Engineer: The target is a hemagglutinin repeat-containing protein from Photorhabdus sp. CRI-LC.

Target sequence: MFDKSNTITLNAGHEIDVSQIKLAAQKNLTLIAGKGITARQTRLKGENIELLAREGDIRLPMGVEDSSHISASNNVQMFASNKLDLQGVLFDKANNITLNAGHEINADRVK

Starting nanobody, numbered sequentially: QVQLQESGGGLVQAGGSLRLSCAAAGRTDSIYFIGWFRQAPGKEREFVGTMSRLTGATYYADSVKGRFIISRDNAKNTVYLQMNSLKPEDTAVYYCAANTGPGFSDKSYNYWGQGTQVTVSS

In silico complex, binder last:
Amino acid sequence: MFDKSNTITLNAGHEIDVSQIKLAAQKNLTLIAGKGITARQTRLKGENIELLAREGDIRLPMGVEDSSHISASNNVQMFASNKLDLQGVLFDKANNITLNAGHEINADRVK
Amino acid sequence: QVQLQESGGGLVQAGGSLRLSCAAAGRTDSIYFIGWFRQAPGKEREFVGTMSRLTGATYYADSVKGRFIISRDNAKNTVYLQMNSLKPEDTAVYYCAANTGPGFSDKSYNYWGQGTQVTVSS
Repeated sequence: MFDKSNTITLNAGHEIDVSQIKLAAQKNLTLIAGKGITARQTRLKGENIELLAREGDIRLPMGVEDSSHISASNNVQMFASNKLDLQGVLFDKANNITLNAGHEINADRVK
Repeated sequence: QVQLQESGGGLVQAGGSLRLSCAAAGRTDSIYFIGWFRQAPGKEREFVGTMSRLTGATYYADSVKGRFIISRDNAKNTVYLQMNSLKPEDTAVYYCAANTGPGFSDKSYNYWGQGTQVTVSS
């Protein structure tokens, strides 16, 4: 938990696979994976929130009773080389949300 | 609509350092990432590293991780590639490129500089 840091960066050579965690930065929150990112029922907070998957997908699956929440005071960017798959994701207060995928964006029950 | 100009290439001995510059002009507000690529003779062009315009976060290919550092000067719209502990296999033409989307693959880099030669002698 790094909720008092100015910037939080998670950078994995292969996969980022997280579940039911909270990450809160005062400024930038960035998740970078060489392959894919899966974040289940995860709460992300920051000024700018950025998810980058270089050779794979970004997946925010919906759980049985809860989903992922993304609270950015400025911008959200999600860039994947292949697919973005967002299920039941809640975006709160972002000025701009940029979703960019090389092949497919699937957004179901996104609010 | 985006113009990119590399500079700083040259000849350097193994173990040495060199800094490349990439000056961006034109509609730079459309750029999501400035990346560095390289192409050695007889090989395919390969990804070296990239920097997010939004956050400044960097990502590097495994072959250069820990040796190369991308930085920027926003006042000059310039991105730098600091290359340390250079090896003969780093010899290549180095290109900067701008990702204006869609996607986050090598094909998402739509604007390219002319390239600058880096030669690392043994």

Analyst: The structures and binding changes discussed here are computed predictions, not experimental observations.

Engineer: What happens with leucine in place of Asn99 and glycine in place of Ser105, both in the binder's CDR3?

Analyst: Predicted affinity increases. Asn99 has no stable contact, whereas Leu99 rests against the target's Phe79. Position 105 stays peripheral, grazing target Ser81 and now Arg54 too. Covering an aromatic ring with a nonpolar side chain plausibly helps, though neither edit is tested alone. Both carry forward.

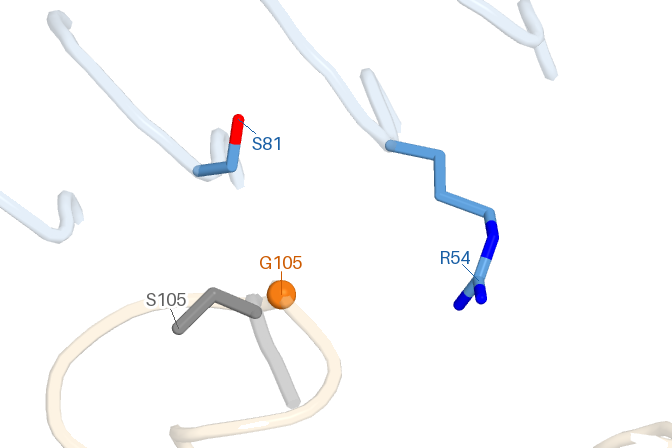
Glycine (orange) in place of Ser105 (gray), with target Arg54 and Ser81 in blue. The close-ups each come from a single predicted structure, whose polar contacts are dashed; the discussion ignores those that don't recur across predictions.

Engineer: Building on that, what about phenylalanine in place of Tyr59 in CDR2 and serine in place of Gly101 in CDR3?

Analyst: That is a predicted loss. Phe59 keeps the packing against target Ile32, Gly34 and Arg54 and adds Ala33, while position 101 still only brushes target Asn100. These contacts don't explain the decline.

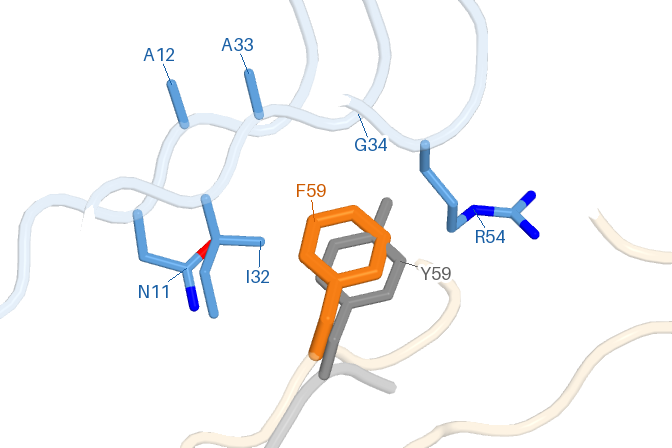
Phenylalanine in place of Tyr59, with target Ile32, Ala33, Gly34 and Arg54.

Engineer: And serine in place of Tyr32 in CDR1, with tyrosine in place of Phe104 in CDR3?

Analyst: This mutant is less likely to bind, by the model. Ser32 still meets target Phe79 but loses Thr98, and the binder's Leu99 loses its own contact with Phe79. Tyr104 retains the phenylalanine's contacts and adds target Ser81. Thinner packing around Phe79 may be the cost.

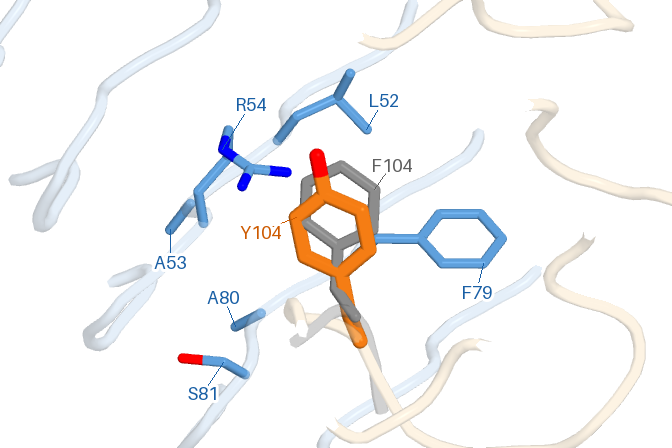
Tyrosine in place of Phe104, with target Leu52, Arg54, Phe79 and Ser81.

Engineer: How about phenylalanine in place of Tyr32 and tyrosine in place of CDR3's Asp106?

Analyst: Predicted affinity decreases. Phe32 preserves the contacts with target Phe79 and Thr98, but Tyr106 gives up the salt bridge to target Arg54. Binder Phe104 also loses target Ala53, although Gly101 gains a backbone hydrogen bond to target Asn100. The missing charge pair is a likely cause.

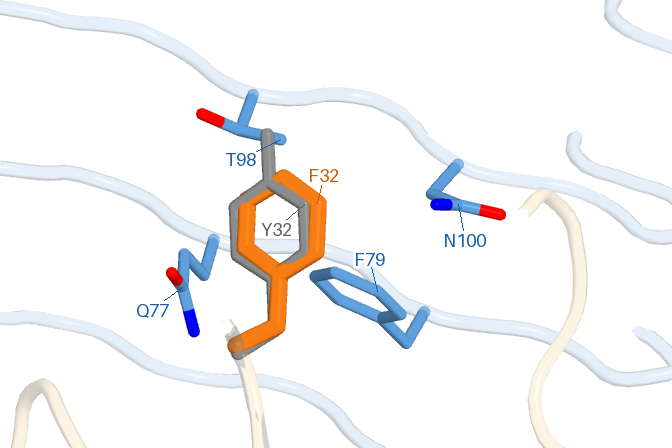
Phenylalanine in place of Tyr32, with target Phe79 and Thr98.

Engineer: What comes of glycine in place of Leu54 in CDR2 and alanine in place of Leu99?

Analyst: A large predicted loss, with no reliable bound arrangement. In the best design so far, Leu54 lies against target Asn48, Asn75 and Gln77, and Leu99 against target Phe79. Trimming both leucines presumably strips packing from two patches at once.

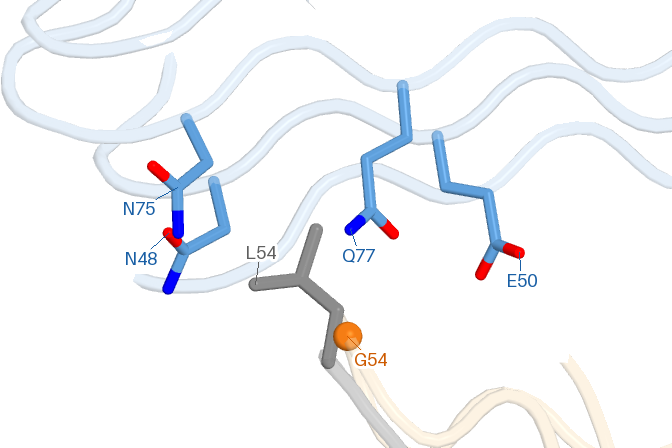
Glycine in place of Leu54, with target Asn48, Asn75 and Gln77.

Engineer: Within CDR2, what about valine in place of Thr55 and leucine in place of Thr58?

Analyst: Binding is less likely, by the model. Thr55 hydrogen-bonds to target Glu50 and makes a backbone hydrogen bond with target Asn28. Valine, similar in size but lacking the hydroxyl, touches both residues and Asn48 yet forms neither bond. Position 58 remains marginal. Binder Leu54 gains target Glu50, while Leu99 loses target Phe79. The added packing apparently cannot make up for what is lost.

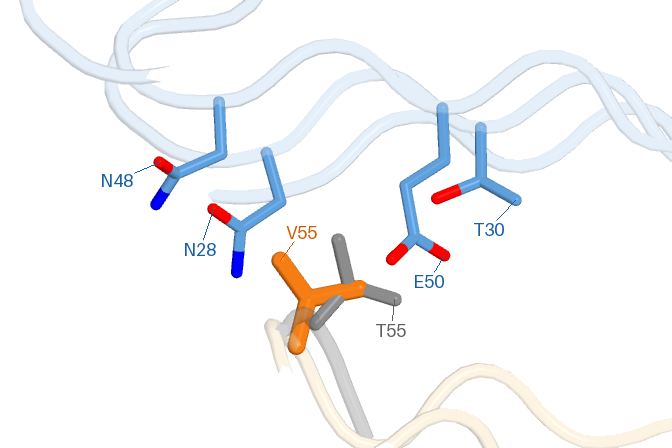
Valine in place of Thr55, with target Asn28, Asn48 and Glu50.

Engineer: Suppose the binder has histidine in place of Thr55 and threonine in place of Tyr59?

Analyst: Predicted affinity decreases sharply, and the model cannot place the binder with confidence. Histidine may be too bulky for Thr55's spot beside target Asn28 and Glu50, and threonine too short to cover target Ile32, Gly34 and Arg54 as Tyr59 does.

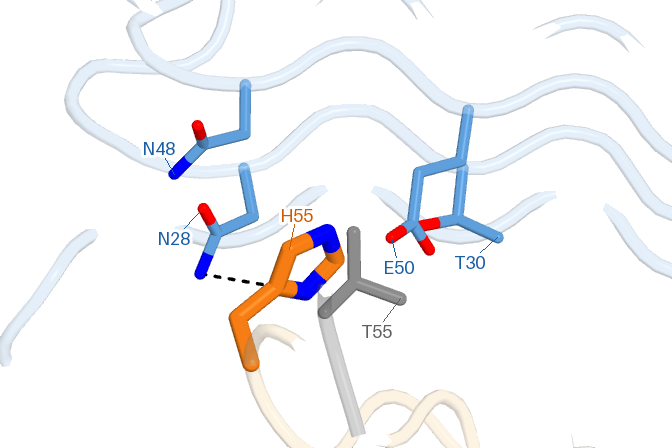
Histidine in place of Thr55, with target Asn28 and Glu50.

Engineer: What of glutamate in place of Gly101 and valine in place of Phe104?

Analyst: This mutant is far less likely to bind, by the model, and its contacts are uncertain. Phe104 spans target Leu52, Ala53, Arg54, Phe79 and Ala80, a largely nonpolar patch that valine probably cannot fill. Glutamate also brings bulk and charge near target Asn100.

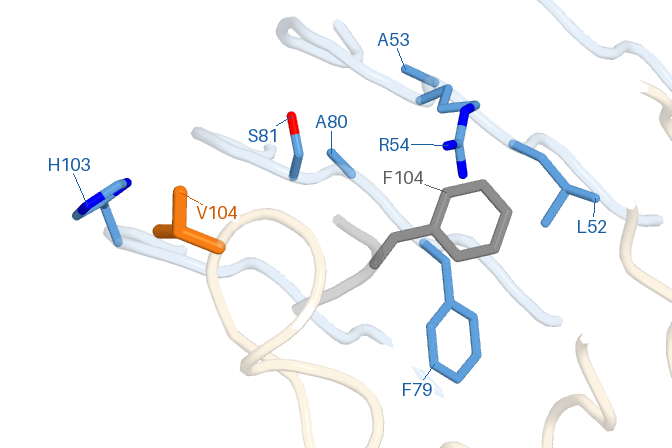
Valine in place of Phe104, laid onto the earlier design's pose, with target Leu52, Arg54 and Phe79.

Engineer: And glutamine in place of Phe33 in CDR1, with proline in place of Gly103 in CDR3?

Analyst: The predicted loss is large, and no convincing complex emerges. Glutamine puts a polar amide where a ring meets target Leu52 and Phe79. Proline restricts the backbone and lacks an amide hydrogen, which could disrupt Gly103's backbone hydrogen bond to target Asn100.

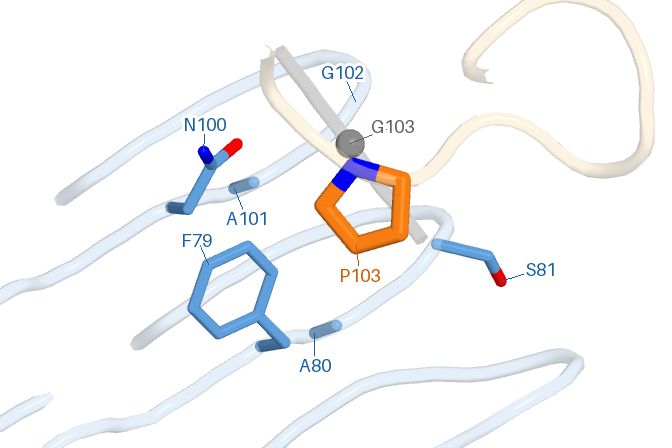
Proline in place of Gly103, laid onto the earlier design's pose, with target Phe79 and Asn100.

Engineer: How does CDR2 take glutamine in place of Thr55 and asparagine in place of Ala57?

Analyst: Predicted affinity falls steeply, leaving no dependable pose. Thr55 bonds with target Asn28 and Glu50, and Ala57 sits against target Thr30. Both replacements are polar but longer, so crowding is a possible explanation.

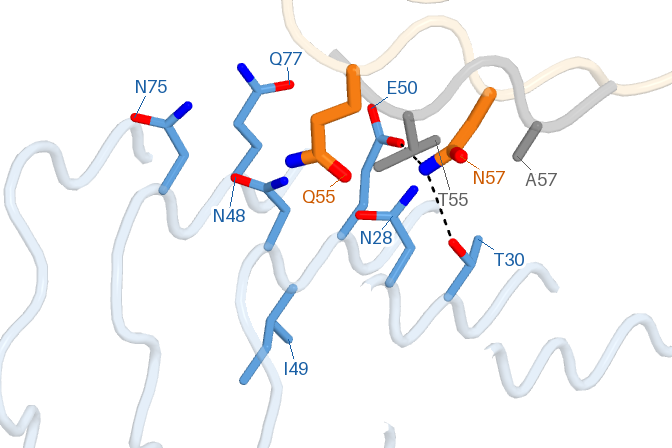
Glutamine in place of Thr55 and asparagine in place of Ala57, with target Asn28, Thr30 and Glu50.

Engineer: What about valine in place of Leu54, with serine back in place of Gly105?

Analyst: It gives a predicted loss. Val54 still reaches target Asn48, Asn75 and Gln77, while Ser105 lacks glycine's glancing contacts with target Arg54 and Ser81. Such small differences leave the cause unclear.

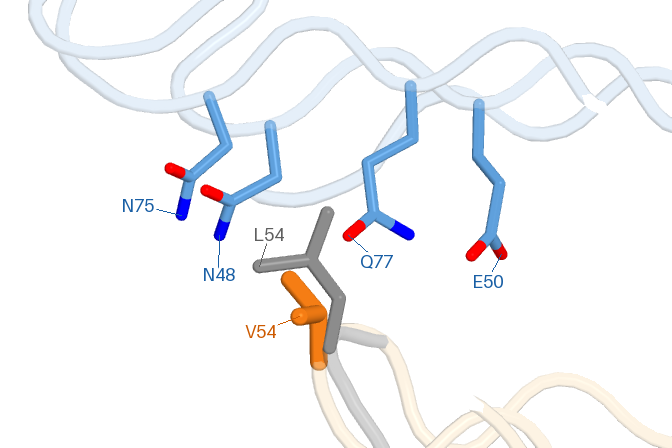
Valine in place of Leu54, with target Asn48, Asn75 and Gln77.

Engineer: And leucine in place of Tyr32, with threonine in place of Pro102 in CDR3?

Analyst: By the model, binding becomes much less likely, with no trustworthy placement. Leucine may fit target Phe79 and Thr98 less well than the flat tyrosine ring. Pro102 only skims target Asn100 and Ala101, but its rigidity could help shape the loop.

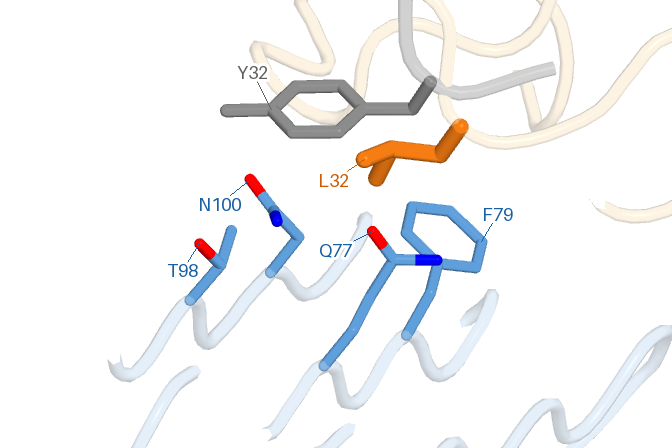
Leucine in place of Tyr32, with target Phe79 and Thr98.

Engineer: What follows from lysine in place of Tyr59 and valine in place of Gly105?

Analyst: A large decrease in predicted affinity, with the new contacts unresolved. Lysine replaces a ring lying against target Arg54 with a positive charge that the arginine might repel. Valine may also crowd the loop near target Arg54 and Ser81.

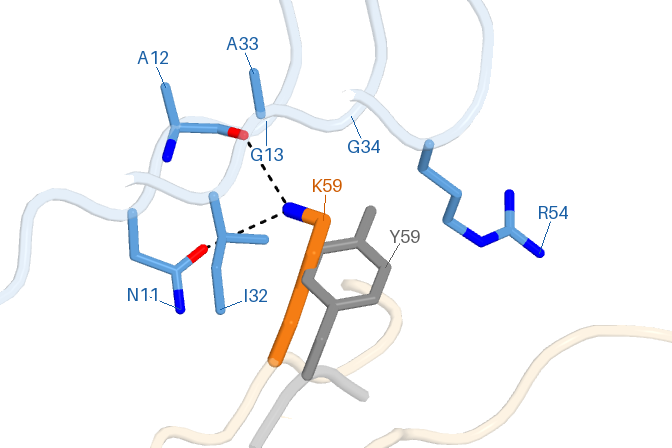
Lysine in place of Tyr59, with target Ile32, Gly34 and Arg54.

Engineer: How about threonine in place of Ala57 and leucine in place of Gly103?

Analyst: The pair brings a large predicted loss, and the model settles on no clear pose. Threonine adds bulk beside target Thr30, while leucine adds a side chain where glycine makes a backbone hydrogen bond with target Asn100. This mutant alone cannot separate their effects.

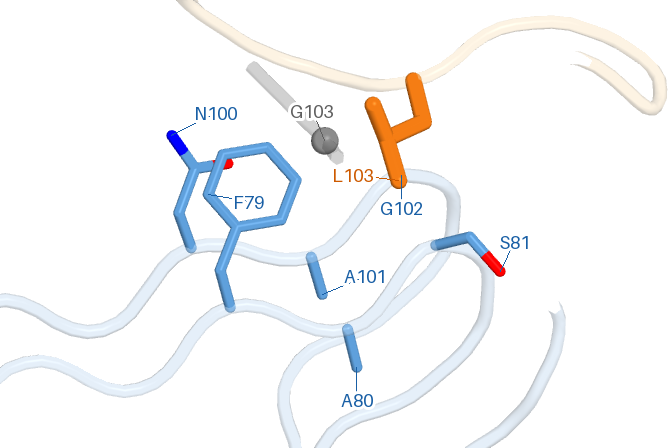
Leucine in place of Gly103, with target Phe79, Ser81 and Asn100.

Engineer: And histidine in place of Thr55, with serine in place of Phe104?

Analyst: Predicted affinity drops greatly, and the binder's position is uncertain. The edits remove both the hydroxyl beside target Glu50 and the ring covering target Leu52 and Phe79, so polar and nonpolar contacts probably suffer together.

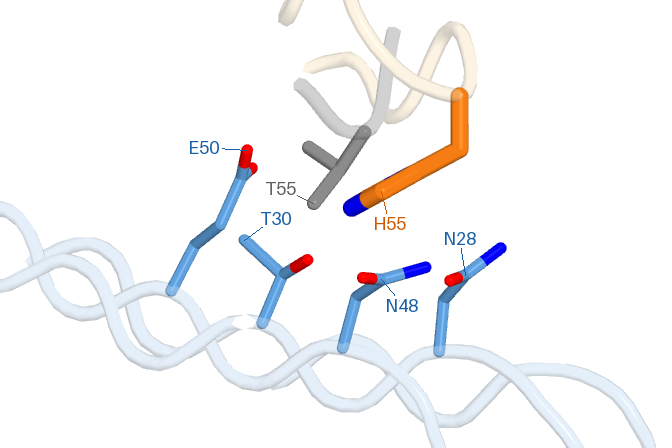
Histidine in place of Thr55, with target Asn28, Thr30 and Glu50.

Engineer: What do isoleucine in place of Leu54 and histidine in place of Tyr59 do?

Analyst: They make binding less likely, by the model. Ile54 keeps target Asn48 and Gln77 but misses Asn75. His59 retains target Ile32 and gains a hydrogen bond to Asn11, yet loses Gly34 and Arg54. The lost packing seems to outweigh the new bond.

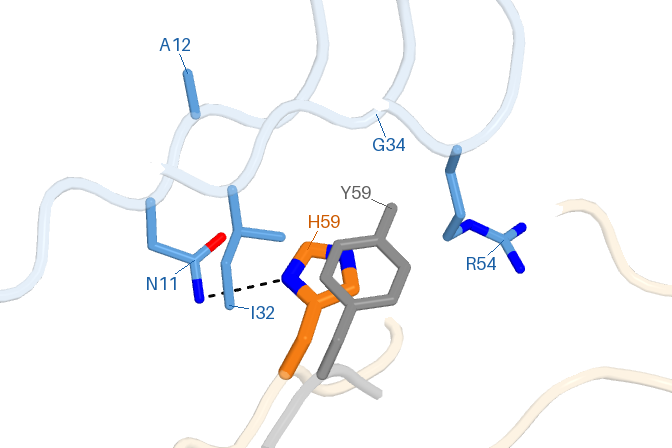
Histidine in place of Tyr59, with target Asn11, Ile32, Gly34 and Arg54.

Engineer: What about threonine in place of Ala57, with aspartate in place of Ser108 in CDR3?

Analyst: That is a predicted gain over the best design so far, and both edits carry forward. Thr57 keeps alanine's packing against target Thr30 and adds hydrogen bonds to Thr30 and Glu50. Binder Tyr59 now meets target Asn11, and Gly101 gains a backbone hydrogen bond to target Asn100. Position 108 has no lasting contact either way, so Thr57 is the likelier contributor, though it isn't isolated. This also points to Leu103 as the trouble in the earlier Thr57 mutant.

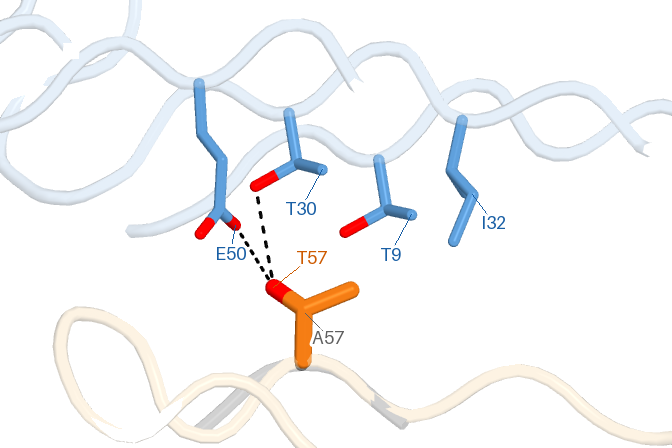
Threonine in place of Ala57, with target Thr30 and Glu50.

Engineer: And serine in place of Asp29 in CDR1, with arginine in place of Lys107 in CDR3?

Analyst: Predicted affinity is essentially unchanged. Neither position engages the target consistently before or after, and the edits are not kept.

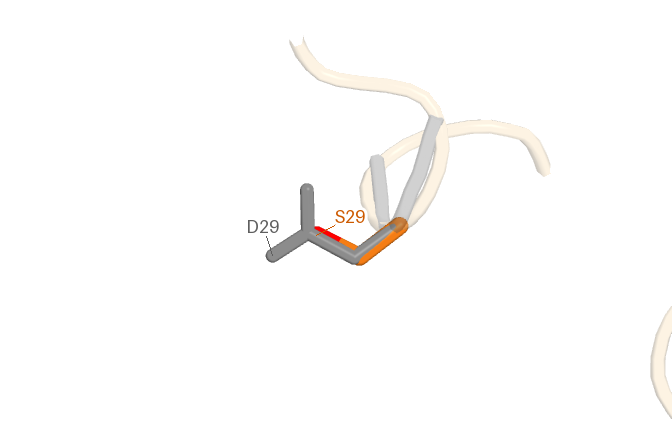
Serine in place of Asp29, with no target residue near enough to draw.

Engineer: Which design is best overall?

Analyst: The one carrying Thr57, Leu99, Gly105 and Asp108. By the model, it is far more likely to bind than the starting nanobody, although confidence in its interface is moderate.

Final sequence: QVQLQESGGGLVQAGGSLRLSCAAAGRTDSIYFIGWFRQAPGKEREFVGTMSRLTGTTYYADSVKGRFIISRDNAKNTVYLQMNSLKPEDTAVYYCAALTGPGFGDKDYNYWGQGTQVTVSS

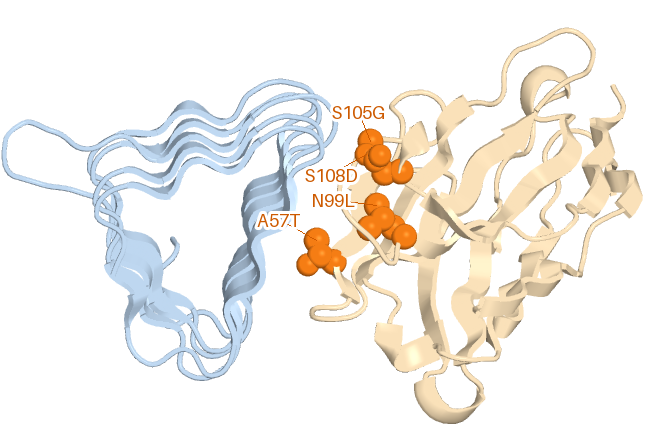
The final complex, with the target pale blue, the binder pale orange and side chains that differ from the start as orange spheres.

Engineer: So what does this target want from a binder?

Analyst: Since the edits come in pairs, preferences at single positions are inferences. The predictions favor broad nonpolar cover over the target strands bearing Leu52 and Phe79, supplied by the binder's aromatic Tyr32, Phe33 and Phe104, together with Leu99. Around target Glu50 they favor small hydroxyl side chains, namely binder Ser52, Thr55 and Thr57, with Leu54 packing nearby. Target Arg54 is met by the rings of binder Tyr59 and framework Phe47, and by the negative charge of Asp106. Binder glycines 101 and 103 suit backbone hydrogen bonding with target Asn100.

The predictions argue against shrinking the binder's interface rings or leucines, enlarging Thr55 or removing its hydroxyl, and replacing those glycines. They also disfavor losing the acid at 106 or placing a positive charge at 59, beside the target's arginine.